Side-chain changes in a minibinder against a beta/gamma crystallin domain

The target is a beta/gamma crystallin 'Greek key' domain-containing protein from Clupeocephala.

Target sequence: MNTKMGRIIFYEDNNFQGCSYETSSDCAELTSYLSHCNSCRVESGCFMVYECPNYMGHQTLARRGEYPDNQHLMGMSMSDCIRSCRMIPTHKGQFRDEDV

Starting binder sequence: GGGGLEFESKEEFMDYLFKAMEMSPENRKKFISFYNAAMKSKPELRELSLSQRLDIVSMAFINKLYKEGLISAKEVPELIEKHMKAMREVQ

The two are predicted to dock like this:
Amino acid sequence: MNTKMGRIIFYEDNNFQGCSYETSSDCAELTSYLSHCNSCRVESGCFMVYECPNYMGHQTLARRGEYPDNQHLMGMSMSDCIRSCRMIPTHKGQFRDEDV
Amino acid sequence: GGGGLEFESKEEFMDYLFKAMEMSPENRKKFISFYNAAMKSKPELRELSLSQRLDIVSMAFINKLYKEGLISAKEVPELIEKHMKAMREVQ
């Protein structure tokens, strides 16, 4: 049983409109589920989103929050819609290292 | 999974990943330089746990090797799988 859960909801249109796709795991090709993606919500956990399928191209960290358009999502330098994503799990016993 | 691997230092964790991905000594040195540069240029990474930072930076490093022509398109999915498998064992 996987106890390291994240939750992200992708939406076709700005401002969380249109069809949506929810996942708690990695997705190598979001266009399998949505024709495009212009907004998302990270409900829990942390996700890395990619401009190309298969976790390739520019990656942007999406923490818990709402990203209502490309500028909010792309304040992290995305030029097109998101094509893949990975859940970045929170590990039990993690430590916050104040030194890098 | 049941119990997972824990590490006492960044260096120990990096060594685990280097072995899991079968990194050459040259690529290990490149990774360390890349990690240090990422931590300087992306301060948001400091808000994450060590395991999250290394997960994120390792995947970016694989992409960098591909873009620089140092690994082939065929090798990319193999390295990604080794990395993701290794991270699943971490606590």

Every structure described here, and every gain, loss or lack of effect, is a computational estimate rather than a measurement.

(1) Tyr66Ile is expected to leave affinity about the same, so the starting design remains the baseline. Both side chains rest against the target's Met56 from the binder's helix 4, which suggests that this nonpolar contact does not need an aromatic ring.

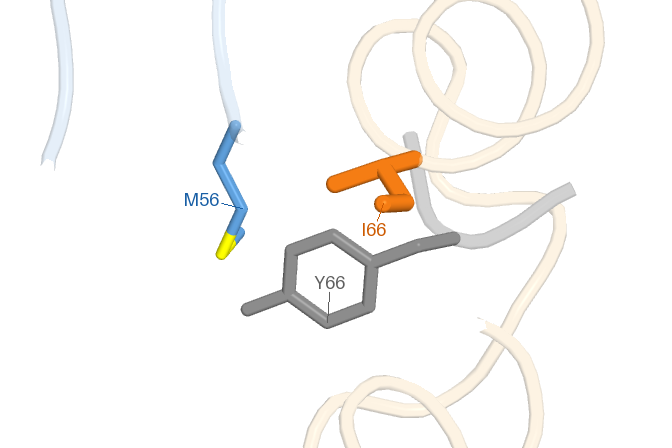
Tyr66Ile beside target Met56, with the old side chain gray, the new one orange and the target blue. In every panel, a dashed line is a polar contact in that particular model; a bond that most other predictions lack is treated as absent in the text.

(2) Glu47Arg/Met84Phe is expected to be a weaker binder. In the baseline, Glu47 forms a salt bridge with target Arg63, and Met84 lies against target Tyr55 and Arg86. The mutant cannot be placed reliably, so charge repulsion and a poorly fitting ring are only possible explanations.

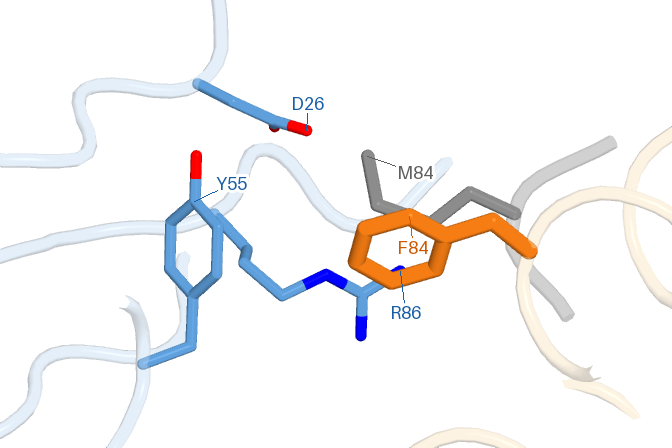
Met84Phe with target Asp26, Tyr55 and Arg86.

(3) Arg46Ser/Asp55Ser is far less likely to bind, by the model. The baseline's Arg46 touches target Val100, and its Asp55 pairs with target Arg86. Serine may be too small to fill either role, but the mutant has no dependable binding geometry in which to check this.

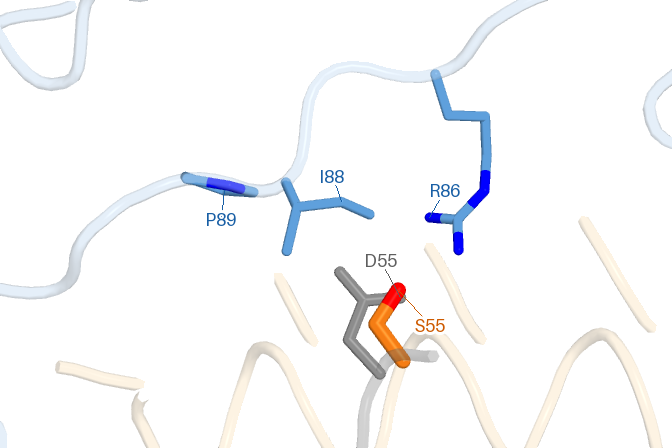
Asp55Ser laid onto the baseline pose, with target Arg86, Ile88 and Pro89.

(4) Met59Asp/Ala60Ser is expected to reduce affinity. Asp59 gains a hydrogen bond to target Tyr50 and a salt bridge to target Arg86, while Ser60 hydrogen-bonds to target Gln59. These bonds may not repay the cost of stripping water from polar groups and losing methionine's packing against target Tyr55 and Arg86.

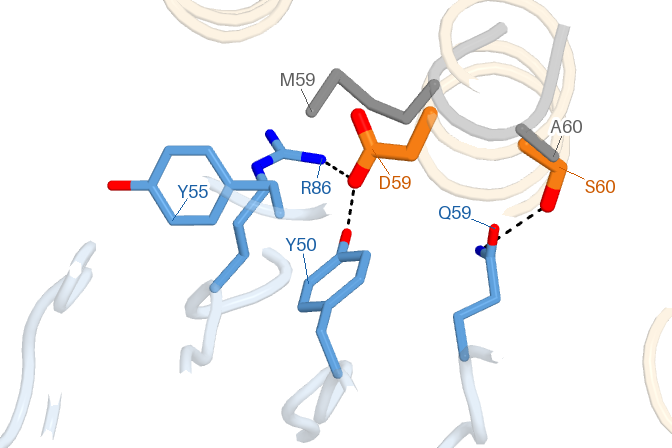
Met59Asp/Ala60Ser with target Tyr50, Tyr55, Gln59 and Arg86.

(5) Val76Leu/His83Glu is expected to be a stronger binder and becomes the baseline. In helix 5, Leu76 keeps the contact with target Met56, and Glu83 forms a salt bridge to target Arg86 where histidine had no lasting partner. The binder's Arg88 also pairs with target Asp26, and its Gln91 meets target His91. Better charge matching plausibly helps, although the two changes cannot be separated.

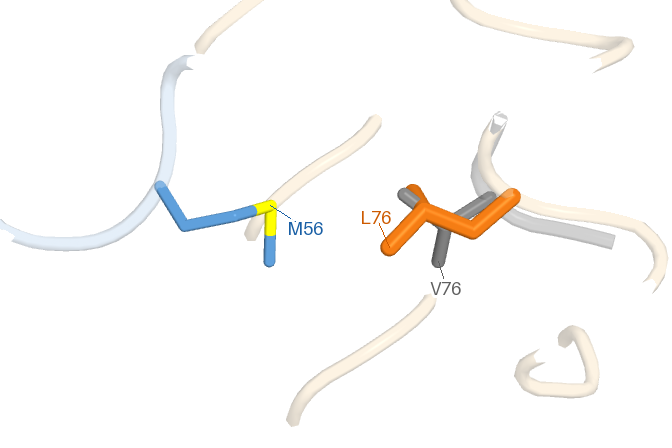
Val76Leu beside target Met56.

(6) Ile80Gln makes binding less likely, by the model. This helix 5 position trades packing against target Tyr55 for a hydrogen bond to the backbone of target Asn54. The binder's Asn63 and Leu76 also let go of target Gly57 and Met56, respectively. A nonpolar side chain appears to seat the binder better on this loop.

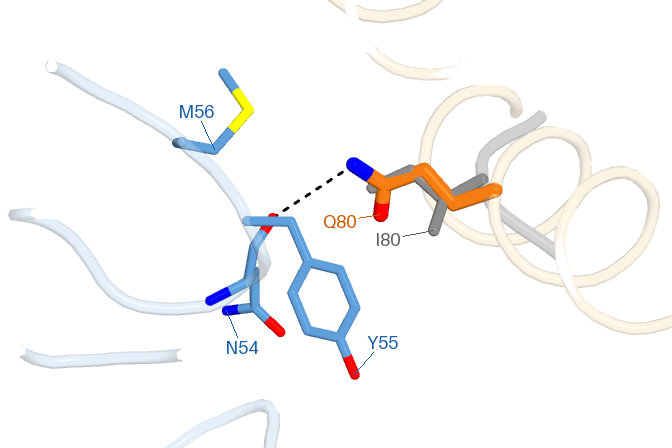
Ile80Gln with target Asn54, Tyr55 and Met56.

(7) Lys10Val/Glu44Asp is expected to reduce affinity sharply, and no convincing complex emerges. In the baseline, Lys10 only grazes target Phe95, as Glu44 does target Arg63. Such light contacts do not explain so large a loss.

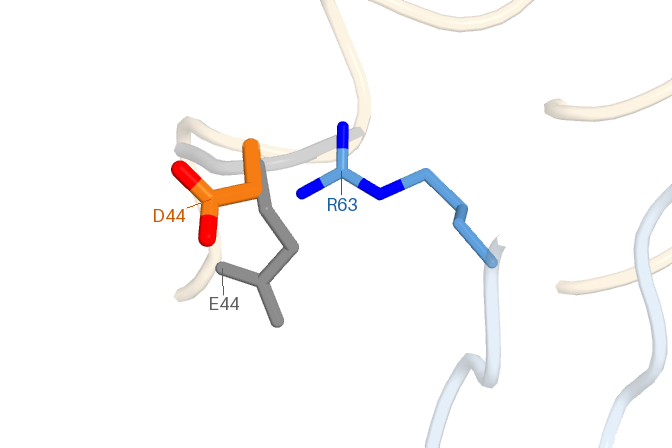
Glu44Asp laid onto the baseline pose, with target Arg63.

(8) Glu8Lys is expected to enhance affinity and is carried into the baseline. Either residue, in the binder's N-terminal loop, merely brushes target Phe95, so the contacts offer no explanation. One possibility is that a positive charge better suits the target's acidic C-terminal tail.

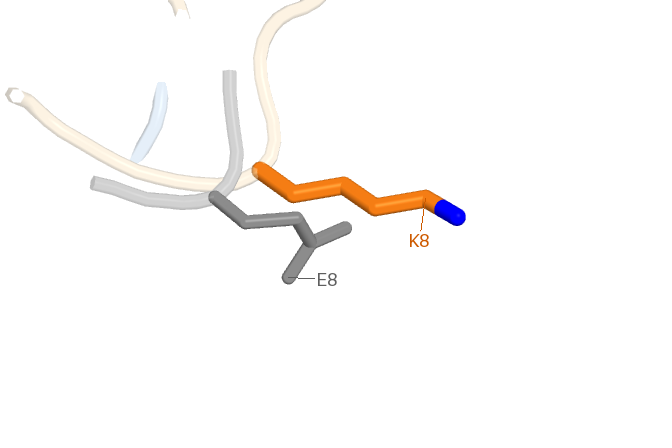
Glu8Lys, with no target residue close enough to be drawn.

(9) Arg53Gln/Asp55Ile is about as likely to bind as the baseline, by the model, and is not kept. Position 53 loses a faint contact with target Asp97, and the binder shifts. Ile55 gives up the salt bridge to target Arg86 but retains the backbone hydrogen bond and presses against target Arg86 and Pro89. Nonpolar packing may compensate for the lost ion pair.

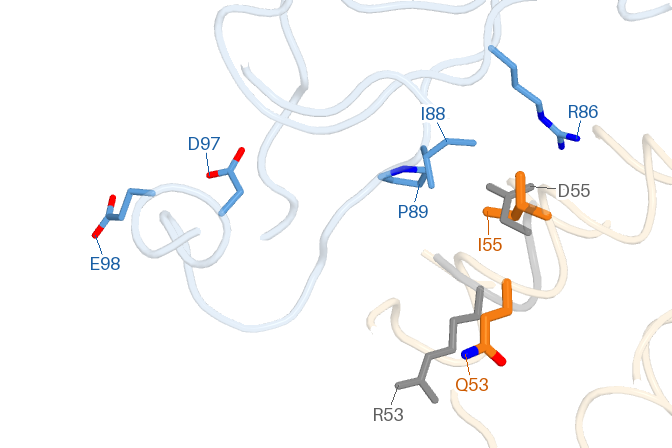
Arg53Gln/Asp55Ile with target Arg86, Ile88, Pro89, Asp97 and Glu98.

(10) Glu44Val/Asp55Glu is expected to be a much weaker binder. Val44 settles against target Leu61 and Arg63, while Glu55 keeps the salt bridge to target Arg86 but loses the backbone hydrogen bond. The binder's Gln52 also loses its bond to the backbone of target Ile88. The longer acid may disturb the fit of helix 4, though Val44 could share responsibility.

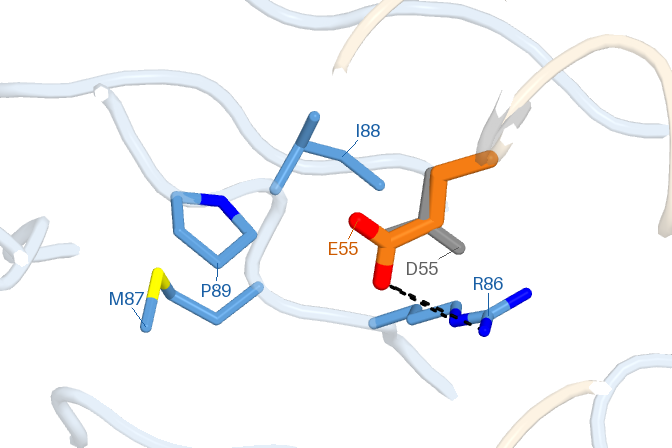
Asp55Glu with target Arg86, Met87, Ile88 and Pro89.

(11) With Glu6Arg, binding is far less likely, by the model. Glu6, in the binder's N-terminal loop, only skims target His91 and Gly93, and the mutant's position on the target is uncertain. The contacts leave the loss unexplained, but positive charge evidently does not help everywhere in this loop.

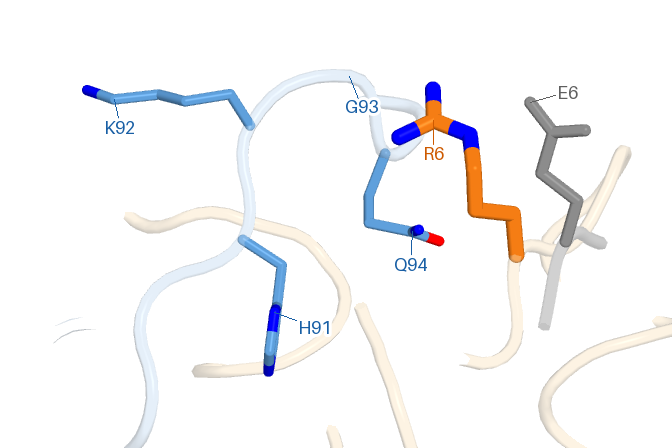
Glu6Arg with target His91, Lys92, Gly93 and Gln94.

(12) Lys10Arg/Glu83Lys is expected to reduce affinity. Position 10 stays in marginal contact with the target's tail, whereas Lys83 replaces a salt bridge with a like charge beside target Arg86. The binder's Gln52 and Asp55 each lose a hydrogen bond, and its Ile80 leaves target Tyr55. Repulsion is a likely cause, although it is not tested alone.

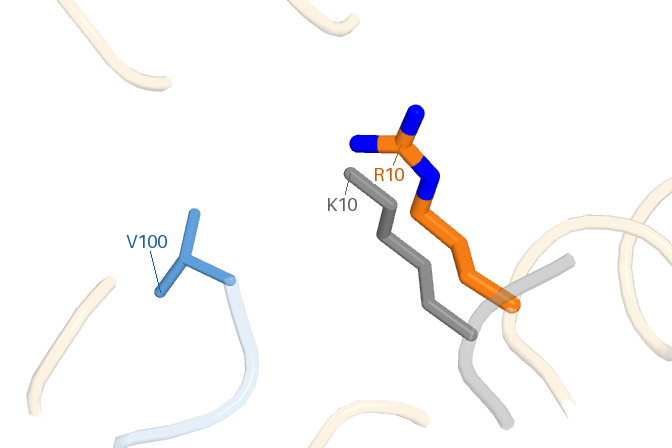
Lys10Arg beside target Val100.

(13) Glu44Ala/Gln52Ala is expected to be a far weaker binder. The baseline's Gln52 lies against target Ile88 and hydrogen-bonds to its backbone and to target Thr90. Alanine scarcely reaches either, and the binder shifts, separating its Arg88 from target Asp26. Gln52 looks like an anchor, but Glu44 may also matter despite its light contacts.

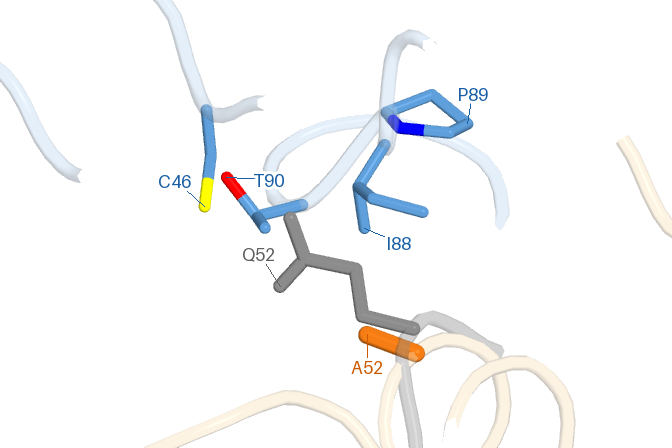
Gln52Ala with target Cys46, Ile88, Pro89 and Thr90.

(14) Tyr66His/Leu76Val is less likely to bind, by the model. Both positions still touch target Met56, so no lost contact accounts for the result. The smaller valine and the more polar histidine may cover the methionine less effectively.

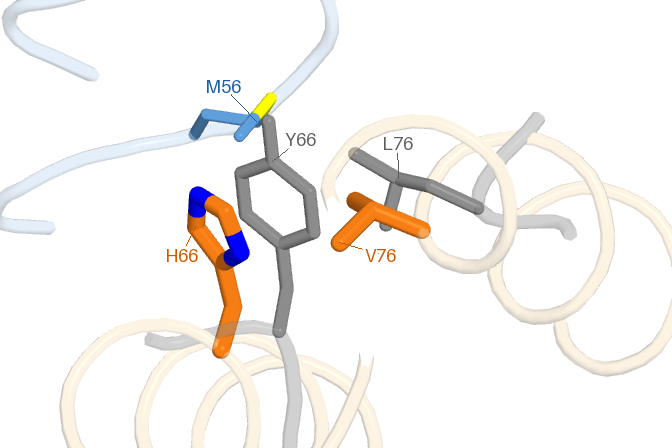
Tyr66His/Leu76Val around target Met56.

(15) Leu5Ile/Phe7Met is expected to reduce affinity. The binder's N-terminal loop loses a backbone hydrogen bond from position 5 to target His91 and a glancing contact from position 7 to target Phe95. The binder shifts, and its Met59 leaves target Tyr55, suggesting that this loop helps orient the helices.

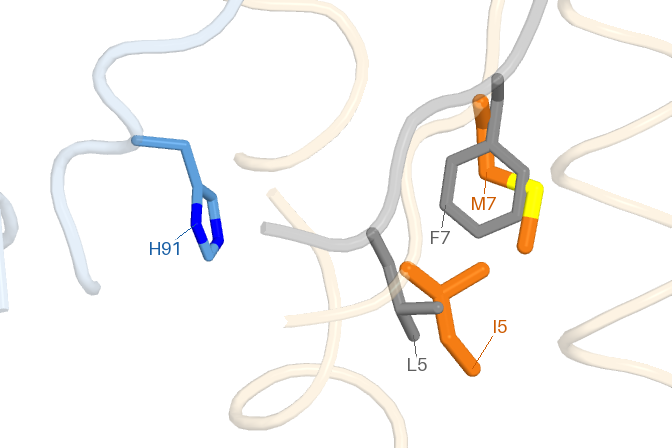
Leu5Ile/Phe7Met near target His91.

(16) Lys8Arg/Ile56Thr makes binding much less likely, by the model, and yields no trustworthy pose. The baseline's Lys8 hardly meets target Phe95, whereas its Ile56 nestles against target Met48 and Ile88. Putting a smaller, polar threonine on that hydrophobic patch is the more plausible cause, though Arg8 may contribute.

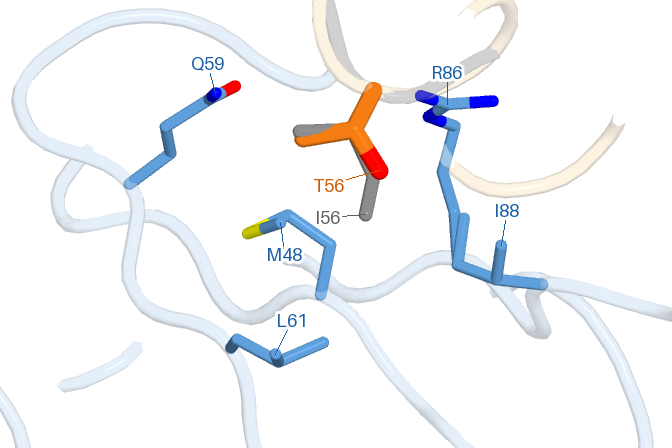
Ile56Thr laid onto the baseline pose, with target Met48, Gln59, Leu61, Arg86 and Ile88.

(17) Gln52Asn/Val90Tyr is expected to reduce affinity greatly. The shorter Asn52 still touches target Ile88, but hydrogen-bonds to the backbone of target Pro89 in place of Ile88 and Thr90. Tyr90 loses valine's packing and backbone hydrogen bond with target His91. The binder shifts, perhaps because one side chain is too short or the other too bulky.

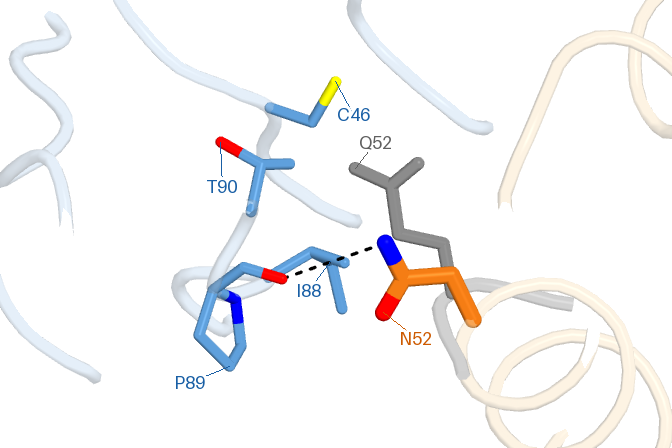
Gln52Asn with target Cys46, Ile88, Pro89 and Thr90.

(18) Gly1Ser/Phe13Ser is expected to be a stronger binder and becomes the baseline. Position 1 makes no lasting contact, and position 13, in helix 1, exchanges a faint touch on target Gln94 for one on Phe95. The binder's Lys10 gains a hydrogen bond to the backbone of target Val100, so the benefit may be indirect.

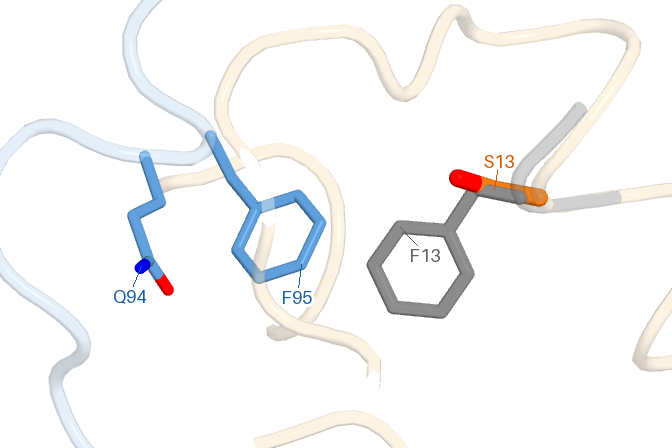
Phe13Ser with target Gln94 and Phe95.

The best design overall carries Gly1Ser/Glu8Lys/Phe13Ser/Val76Leu/His83Glu. It is expected to be a much stronger binder than the starting design, and its interface is predicted with confidence.

Final binder sequence: SGGGLEFKSKEESMDYLFKAMEMSPENRKKFISFYNAAMKSKPELRELSLSQRLDIVSMAFINKLYKEGLISAKELPELIEKEMKAMREVQ

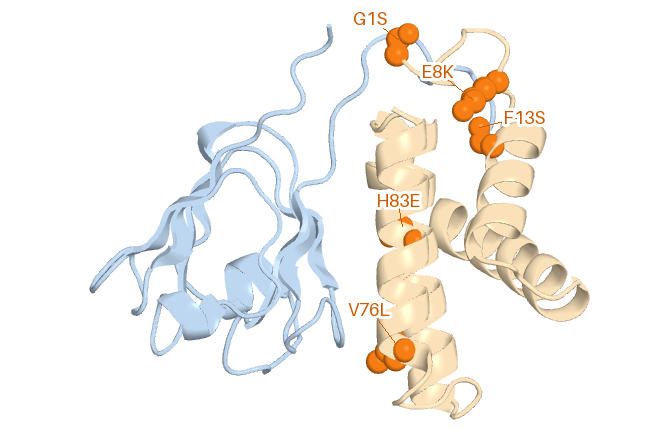
The final complex, with the target pale blue, the binder pale orange and the side chains that differ from the start as orange spheres.

The predictions favor a binder whose helices 4 and 5 cover the target's hydrophobic patches with nonpolar side chains: Ile56 on target Met48 and Ile88; Met59, Ile80 and Met84 around target Tyr55; and Leu76 on target Met56. Around this core they favor matched charges, with Asp55 and Glu83 at target Arg86, Glu47 at target Arg63, and Arg88 at target Asp26. Binder position 52 appears to need glutamine's reach to bond with target Ile88 and Thr90. At binder position 55, fit and the backbone hydrogen bond may count for more than charge, since a mutant bearing isoleucine is tolerated. Near the binder's N-terminus, Lys8 is preferred, as are Ser1 and Ser13 taken together.

The clearest things to avoid in the binder, each predicted from a single change, are glutamine at 80 and arginine at 6. Paired changes also argue, less directly, against polar residues at 56 and 59, positive charges facing the target's arginines, shortening Gln52, and replacing Glu44. Added hydrogen bonds bring no predicted gain where they displace packing against target Tyr55.